Side-chain swaps in a minibinder against a DUF6265 protein

The target is a DUF6265 domain-containing protein from Chitinophagaceae.

Target sequence: MNNLKRIALLTGIGIFFCVNGFGQRLADANWLLGRWEQKTPKRTIYETWISNSDSSYSGKSYLLKEKDTIVLETVSLLQKEGILFYIPTVTNQNSGMPVSFKLTFVSGNKLVFENPAHDFPQKITYALISSDSLLAEISGTSNNKEQIRQFPMKRIL

Starting binder: MTKREKLVEKLKEIFEKLPDEKTKRRFSKVDPEDPDFLDTLLKIVKIVFQEMEDPELAEEILEELIDFAEEENEELEIELLQIKYGPR

The predicted pose of the binder on its target:
Amino acid sequence: MNNLKRIALLTGIGIFFCVNGFGQRLADANWLLGRWEQKTPKRTIYETWISNSDSSYSGKSYLLKEKDTIVLETVSLLQKEGILFYIPTVTNQNSGMPVSFKLTFVSGNKLVFENPAHDFPQKITYALISSDSLLAEISGTSNNKEQIRQFPMKRIL
Amino acid sequence: MTKREKLVEKLKEIFEKLPDEKTKRRFSKVDPEDPDFLDTLLKIVKIVFQEMEDPELAEEILEELIDFAEEENEELEIELLQIKYGPR
Repeated sequence: MNNLKRIALLTGIGIFFCVNGFGQRLADANWLLGRWEQKTPKRTIYETWISNSDSSYSGKSYLLKEKDTIVLETVSLLQKEGILFYIPTVTNQNSGMPVSFKLTFVSGNKLVFENPAHDFPQKITYALISSDSLLAEISGTSNNKEQIRQFPMKRIL
Repeated sequence: MTKREKLVEKLKEIFEKLPDEKTKRRFSKVDPEDPDFLDTLLKIVKIVFQEMEDPELAEEILEELIDFAEEENEELEIELLQIKYGPR
């Protein structure tokens, strides 16, 4: 009986700390908020991240063509039940359906999201290289080959 | 010469520079007179980019198709840009 009472007390304290940890996981991604650009010789791709709440950020990848904004991808970054999910949607991919990737690693400068069941990519990484520079990366196995695509970005004022 | 025929000619020039017999054979089936020309082209590009056996070749093909689509077909242009920048 004494072990059950002590386990219940530690579980109660653990539950309290787990609740506090939920908000901290999305906050670990707060450096992502803002506007980023990937400049290439042919065009500039923009990516914006905004905070909707303590449990949700929204991302959008786009380019500007004269008077129009051409949206390439939208992303929902959701904290749900102590787990952070990266959920991209591309209208012409995956039948326009969202694809969910689960956070598997986090540090002060890196976020890793994975979905082993996806055909490509199985891994999405955002790495903060400096205060104004990040490297977004998608990777995984396709046709029995490891493939990596990288999208270096620079923060815009 | 039509814009489609010019595109096919540009693709042939890329294959002379960056030979890949598998990719070259896939594009040899593309007929600019075919009503399904754009759909066929897009299907082939998706396969080539998915395989990624020659990334330089894949990027050159994709950029020529984006340039073609900018004037001819906005829906194709967006889908090609999503292939180049989008799969996350």

All structures here, and all effects on binding, are computed rather than measured.

The E51Q, M52P, L80E, R88Q variant is predicted to bind far less tightly than the starting design, the first incumbent. In that design, binder Glu51 and Met52 meet target Gln147, Leu80 has no stable partner, and Arg88 forms a salt bridge with target Glu47. Glutamine cannot supply that charge, but the variant has no reliable placement, so the cause remains open.

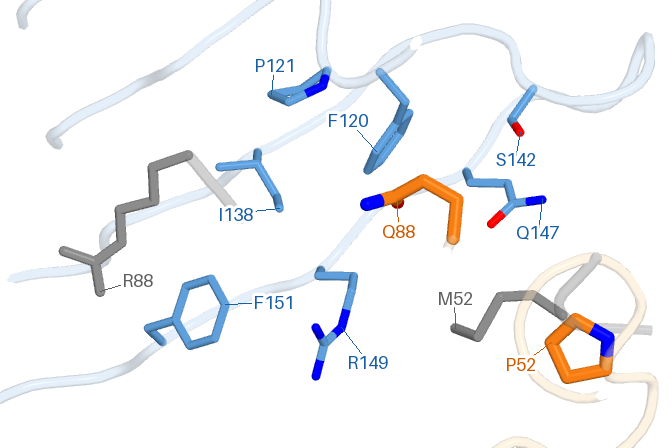
R88Q and M52P laid onto the earlier pose near target Phe120, Ile138 and Gln147, with old side chains gray, new ones orange and target residues blue. Only one of the repeated predictions is pictured each time, with dashes for its possible hydrogen bonds; the text counts only contacts that most of the models share.

Introduce E33S, F49Y and Y85R, and the result is a predicted improvement in binding. Binder residue 33 stays off the interface, and residue 49 still rests against target Arg149. In the binder's last helix, Tyr85 lay against target Arg43, Ile45 and Leu72; Arg85 keeps Leu72, hydrogen-bonds to Ser61 and pairs with Glu73. Charge complementarity plausibly helps, though the swaps are not separated. All three carry forward in the new incumbent.

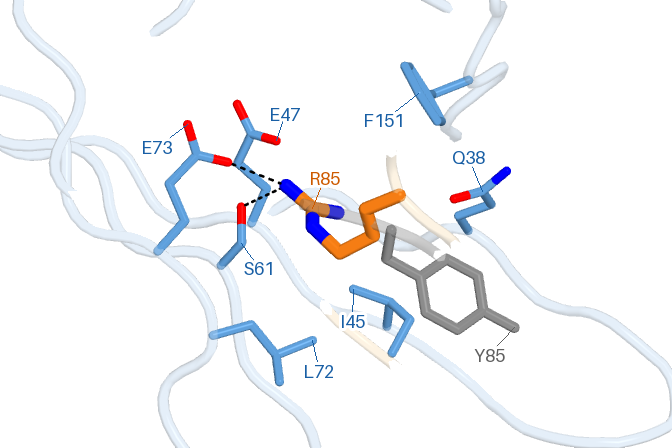
Y85R among target Ser61, Leu72 and Glu73.

Versus the incumbent, E53D, E74Y, E77D and K84R are predicted to bind much worse. In the incumbent, binder Glu74 touches target Ile70, Glu77 pairs with target Lys65, and the backbone of Lys84 bonds to target Arg149. Although three swaps preserve charge, the variant cannot be placed with confidence, and no new contacts are available to explain the loss.

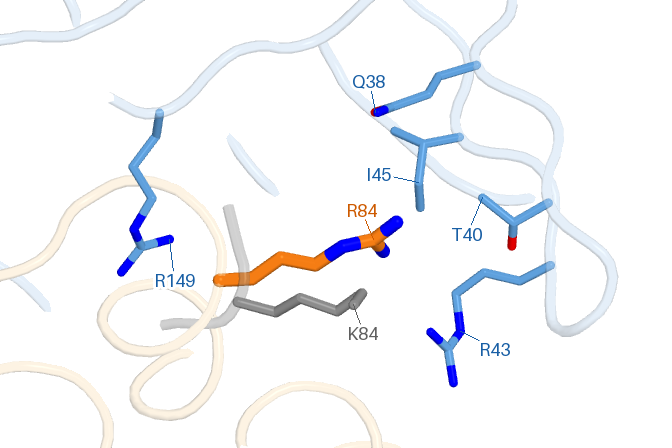
K84R laid onto the earlier pose near target Arg43 and Arg149.

The E51Y, E63Y, D67Y, R85H variant is also expected to bind far more weakly than the incumbent. It removes the charges through which binder Glu63, Asp67 and Arg85 pair with target Arg43, Lys42 and Glu73, respectively. That may be the cause, but no dependable pose emerges to confirm it.

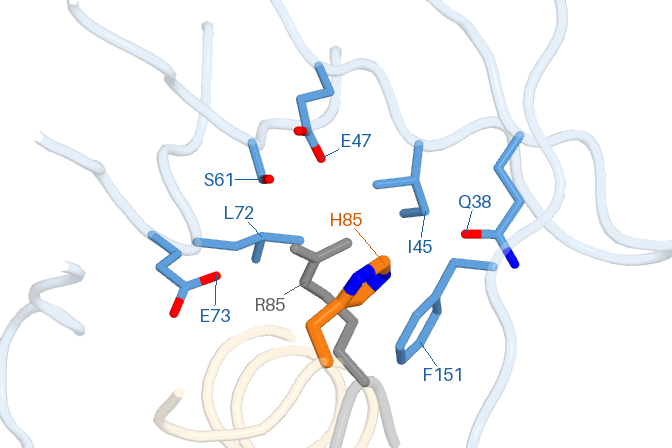
R85H near target Ser61, Leu72 and Glu73.

Introducing E74R, E77G and Q82R brings a large predicted decline. Binder Arg74 gains a salt bridge to target Asp68, while Gly77 gives up the one to Lys65 and may loosen its helix. Binder Arg82 still bonds to the backbone of target Leu72 but loses glutamine's hydrogen bond to Asn92. Binder Arg88 also slips from target Val90 and Gln93.

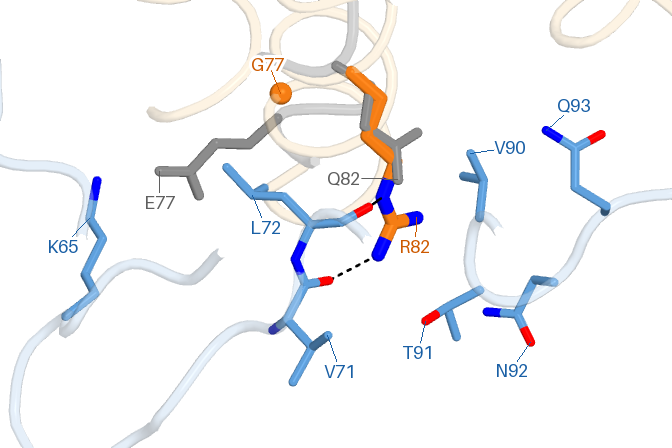
Q82R and E77G with target Lys65, Leu72 and Asn92.

Against the incumbent, Y49R, L81A, R85Y and G86R are predicted to bind far worse. No trustworthy pose results, so reasons are conjectural. Alanine is too small to replace binder Leu81 across target Arg43, Leu63 and Leu72, and both new arginines occupy positions that lay near the positively charged target Arg149.

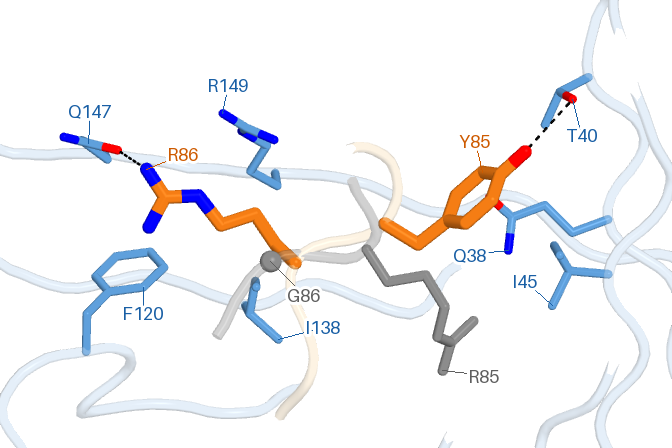
R85Y and G86R near target Ile45, Ile138 and Arg149.

The E51S, E63D, I78S variant is modelled as binding much less tightly than the incumbent. Binder Ser51 gains a backbone bond to target Asn143, but the shorter Asp63 misses Glu63's salt bridge to target Arg43. Binder Ser78 only grazes target Ile70, where isoleucine made a hydrophobic contact, and Arg85 loses target Ser61 and Leu72. Reduced reach and poorer packing may both contribute.

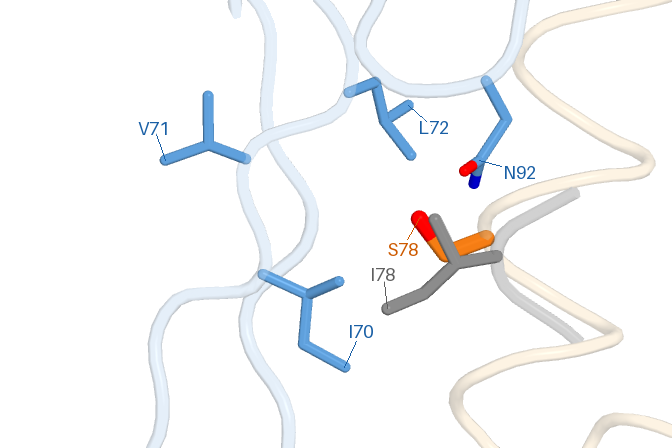
I78S beside target Ile70, Val71 and Leu72.

Make I44V, M52K and R85Y, and predicted binding declines. Binder residue 44 remains out of contact, while Lys52 puts a positive charge beside target Arg149, where methionine had rested. Binder Tyr85 regains its original contacts with target Arg43 and Ile45 at the expense of Ser61 and Glu73. Repulsion and the lost salt bridge are both reasonable explanations.

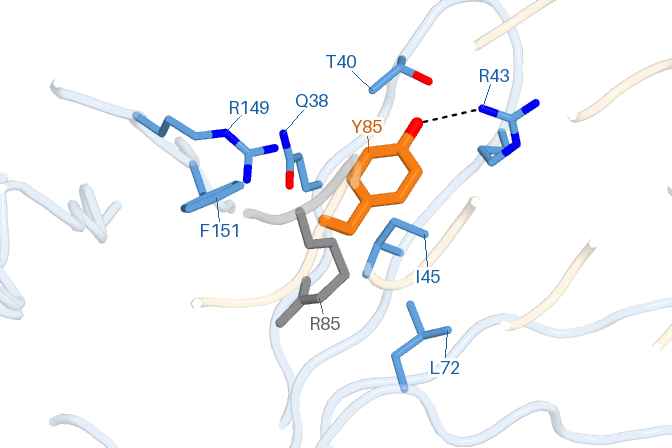
R85Y with target Arg43, Ile45 and Leu72.

Relative to the incumbent, Q82M, I83Q, R85M and P87V are expected to bind far worse. Binder Met82 still touches target Leu72 but loses the hydrogen bonds to its backbone and to Asn92. Binder Met85 makes only glancing contacts, and Val87 trades target Phe120 for Glu73 and Val90. Methionine apparently supplies length without the polar tip these sites favor, a loss that binder Gln83's backbone bond to target Arg149 does not offset.

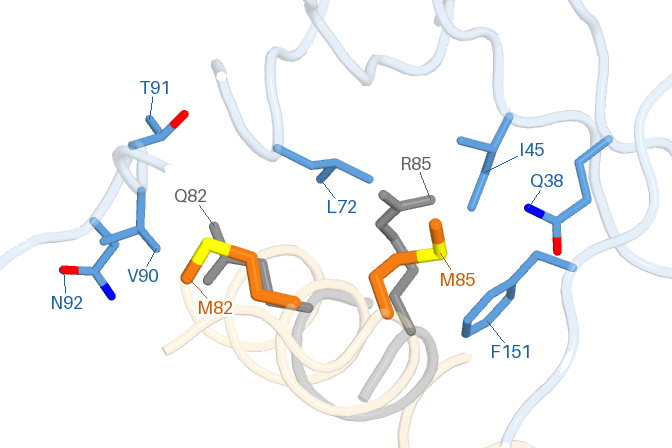
R85M and Q82M near target Ile45, Leu72 and Asn92.

The Y49R, I78E, K84L, R85F variant has a much lower predicted affinity than the incumbent. Binder Arg49 sets like charges together at target Arg149, and Glu78 puts an acid against hydrophobic target Ile70. Binder Leu84 escapes the repulsion from target Arg43 but loses the backbone bond to Arg149. Binder Phe85 lies against target Arg43 and Ile45, unable to bond to Ser61 or Glu73. Any of these could be costly.

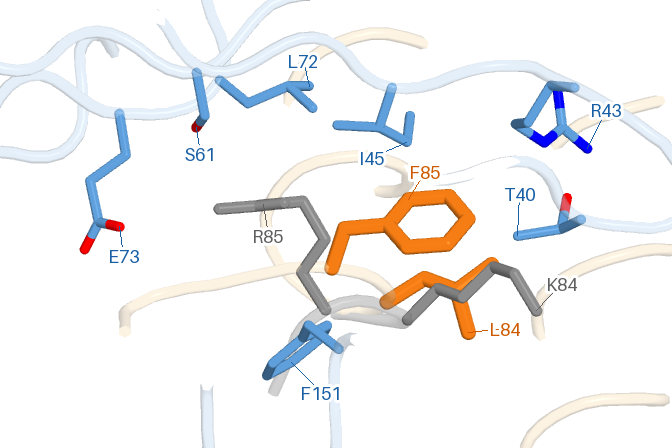
R85F and K84L near target Arg43, Ile45 and Glu73.

Introduce E53M, E70D, E79L and Q82Y, and the prediction is weaker binding. Binder Met53 reaches target Lys145 and Asp70 pairs with target Lys65, but Leu79 loses contact with target Asn92. Binder Tyr82 bonds to target Glu73 instead of Leu72 and Asn92, while Arg88 loses its salt bridge to Glu73. The bulky ring may disturb this polar network.

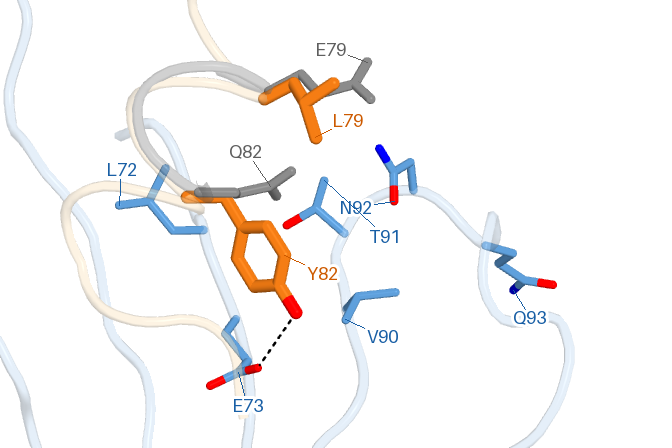
Q82Y and E79L with target Leu72, Glu73 and Asn92.

Versus the incumbent, E53W, I83F, R85W and R88Y are predicted to bind worse. Binder Trp53 and Phe83 contribute little contact. In the binder's terminal loop, Tyr88 nestles among target Tyr86, Phe101, Pro121 and Ile124, while Trp85 meets target Ile45 and Phe151. Both arginine salt bridges to target Glu73 disappear, however, suggesting that the added aromatic packing does not repay the lost charge.

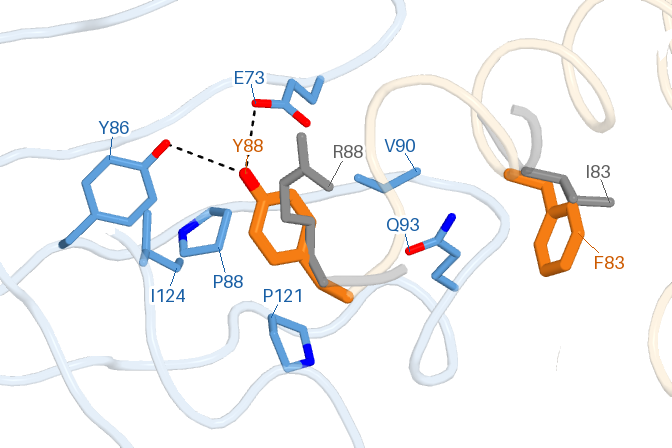
R88Y and I83F near target Glu73, Tyr86, Gln93 and Pro121.

The Q50D, E77L, P87G variant is expected to bind less tightly than the incumbent. Binder Asp50 gains a backbone bond to target Asn143, and Leu77 forfeits the salt bridge to target Lys65. Binder Gly87 loses proline's contact with target Phe120 and probably makes the tail more flexible. The individual costs cannot be separated.

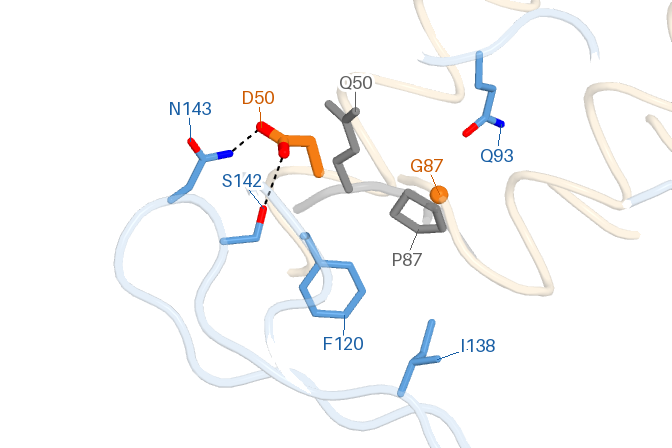
Q50D and P87G near target Phe120 and Asn143.

With E63D, E74M, E77Q and L81E comes a predicted decline in binding. Binder Asp63 loses target Arg43, although Asp67 and the new Glu81 both pair with it. Binder Met74 keeps target Ile70, and Gln77 reduces the Lys65 salt bridge to a hydrogen bond. Binder Glu81 remains against target Leu63 and Leu72, where burying a charge may cost more than its pairing returns.

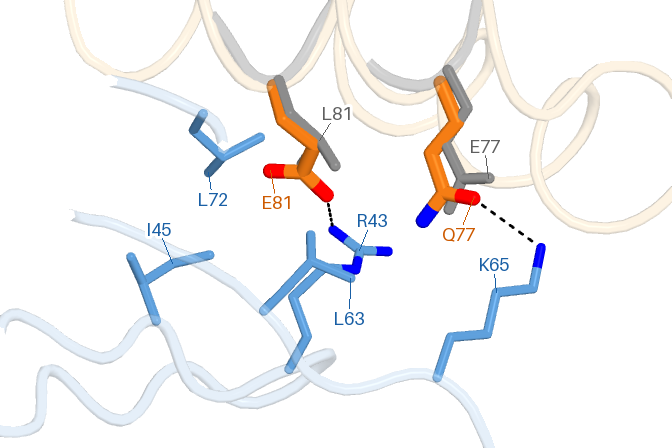
L81E and E77Q with target Arg43, Leu63, Lys65 and Leu72.

Compared with the incumbent, Y49I, E53R, Q82L and I83V are predicted to bind much worse. Binder Ile49 and Val83 lose touch with target Arg149, and Arg53 approaches the like-charged target Lys145. Binder Leu82 keeps target Val90 but cannot hydrogen-bond to Leu72 or Asn92, again consistent with a preference for a polar side chain there.

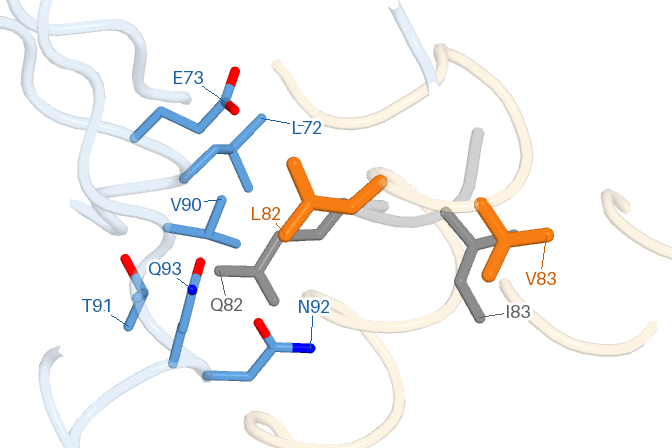
Q82L and I83V near target Leu72, Val90 and Asn92.

The K43E, E70W, E77L, Q82N variant is predicted to bind more tightly than the incumbent. Binder residue 43 stays off the interface. Where binder Glu70 only brushed target Lys65, Trp70 lies against Lys65 and Leu63 and makes a backbone bond to Lys65, plausibly compensating for the salt bridge that Leu77 gives up. The shorter binder Asn82 keeps the bond to the target Leu72 backbone, while binder Glu79 takes over the bond to Asn92. E77L also appeared in a weaker variant, so credit belongs to the combination, which becomes the incumbent.

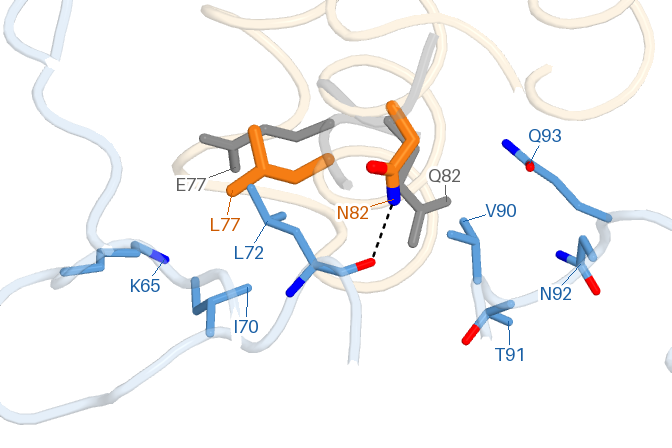
Q82N and E77L with target Lys65, Ile70, Leu72 and Asn92.

Introduce I66T, L77I, E79K and R85Y, and predicted binding falls sharply. Binder Thr66 meets target Arg43 and Ile77 remains marginal. Binder Lys79 loses target Asn92, and Tyr85 touches target Ile45 and Phe151 without arginine's bonds to Ser61 and Glu73. The binder shifts on the target, perhaps because these polar anchors are gone.

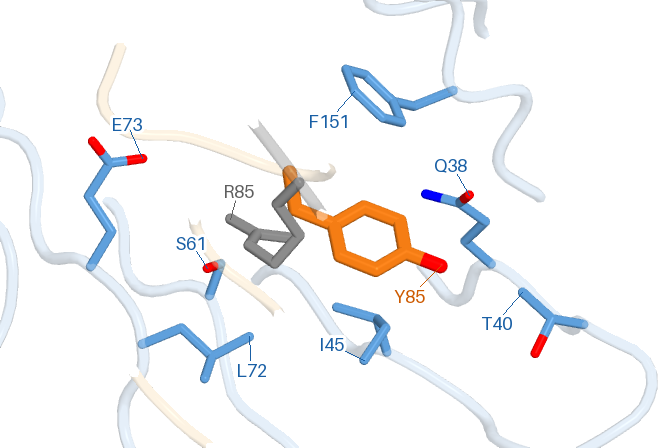
R85Y near target Ile45, Glu73 and Phe151.

Versus the incumbent, I66F, N82D, K84R and G86M are expected to bind far worse. Binder Phe66 still only skims target Arg43, while Arg84 and Met86 make backbone bonds to target Arg149. Binder Asp82 loses the bond to the target Leu72 backbone, plausibly because a carboxylate lacks asparagine's hydrogen-bond donor. The pose shifts, and binder Ile78, Glu79 and Leu81 lose their contacts with target Ile70, Asn92 and Arg43, respectively.

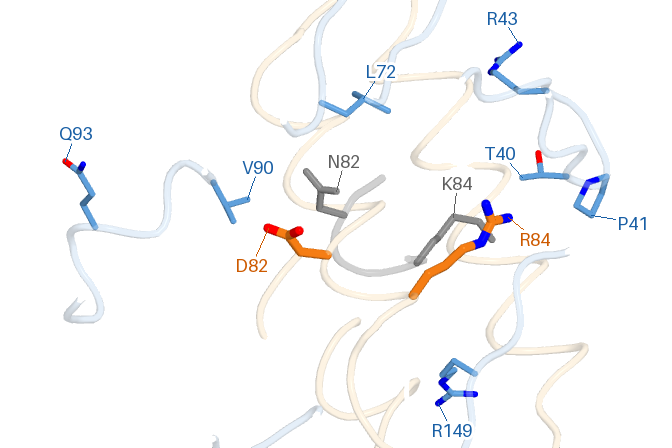
N82D and K84R near target Arg43, Leu72 and Arg149.

The best design overall carries E33S, K43E, F49Y, E70W, E77L, Q82N and Y85R. It is predicted to bind better than the starting design, with a confidently modelled interface.

Final binder: MTKREKLVEKLKEIFEKLPDEKTKRRFSKVDPSDPDFLDTLLEIVKIVYQEMEDPELAEEILEELIDFAWEENEELLIELLNIKRGPR

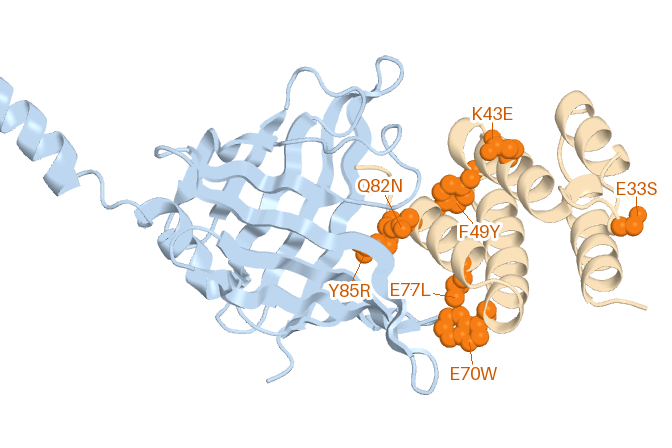
The final complex, with the target pale blue, the binder pale orange and side chains that differ from the start as orange spheres.

The predictions favor a binder that holds this target's strands and loops mainly with its last helix and tail, although every preference is inferred from grouped swaps. Arginines at binder positions 85 and 88 complement target Glu73, with Arg85 also bonding to Ser61. Position 82 suits an amide that bonds to the target Leu72 backbone. Hydrophobic binder Ile78 and Leu81 cover target Ile70 and Leu72, and Pro87 meets target Phe120. Binder Glu79 bonds to target Asn92, while in the preceding helix Glu63 reaches target Arg43 and Trp70 covers target Leu63 and Lys65.

The predictions disfavor replacing binder Arg85 with aromatic or neutral residues, putting hydrophobic, bulky or charged side chains at 82, shortening Glu63, and making 78 or 81 small or charged. They also discourage new positive charges beside target Arg149 or Lys145. An added contact seldom appears to help when it comes at the expense of these anchors.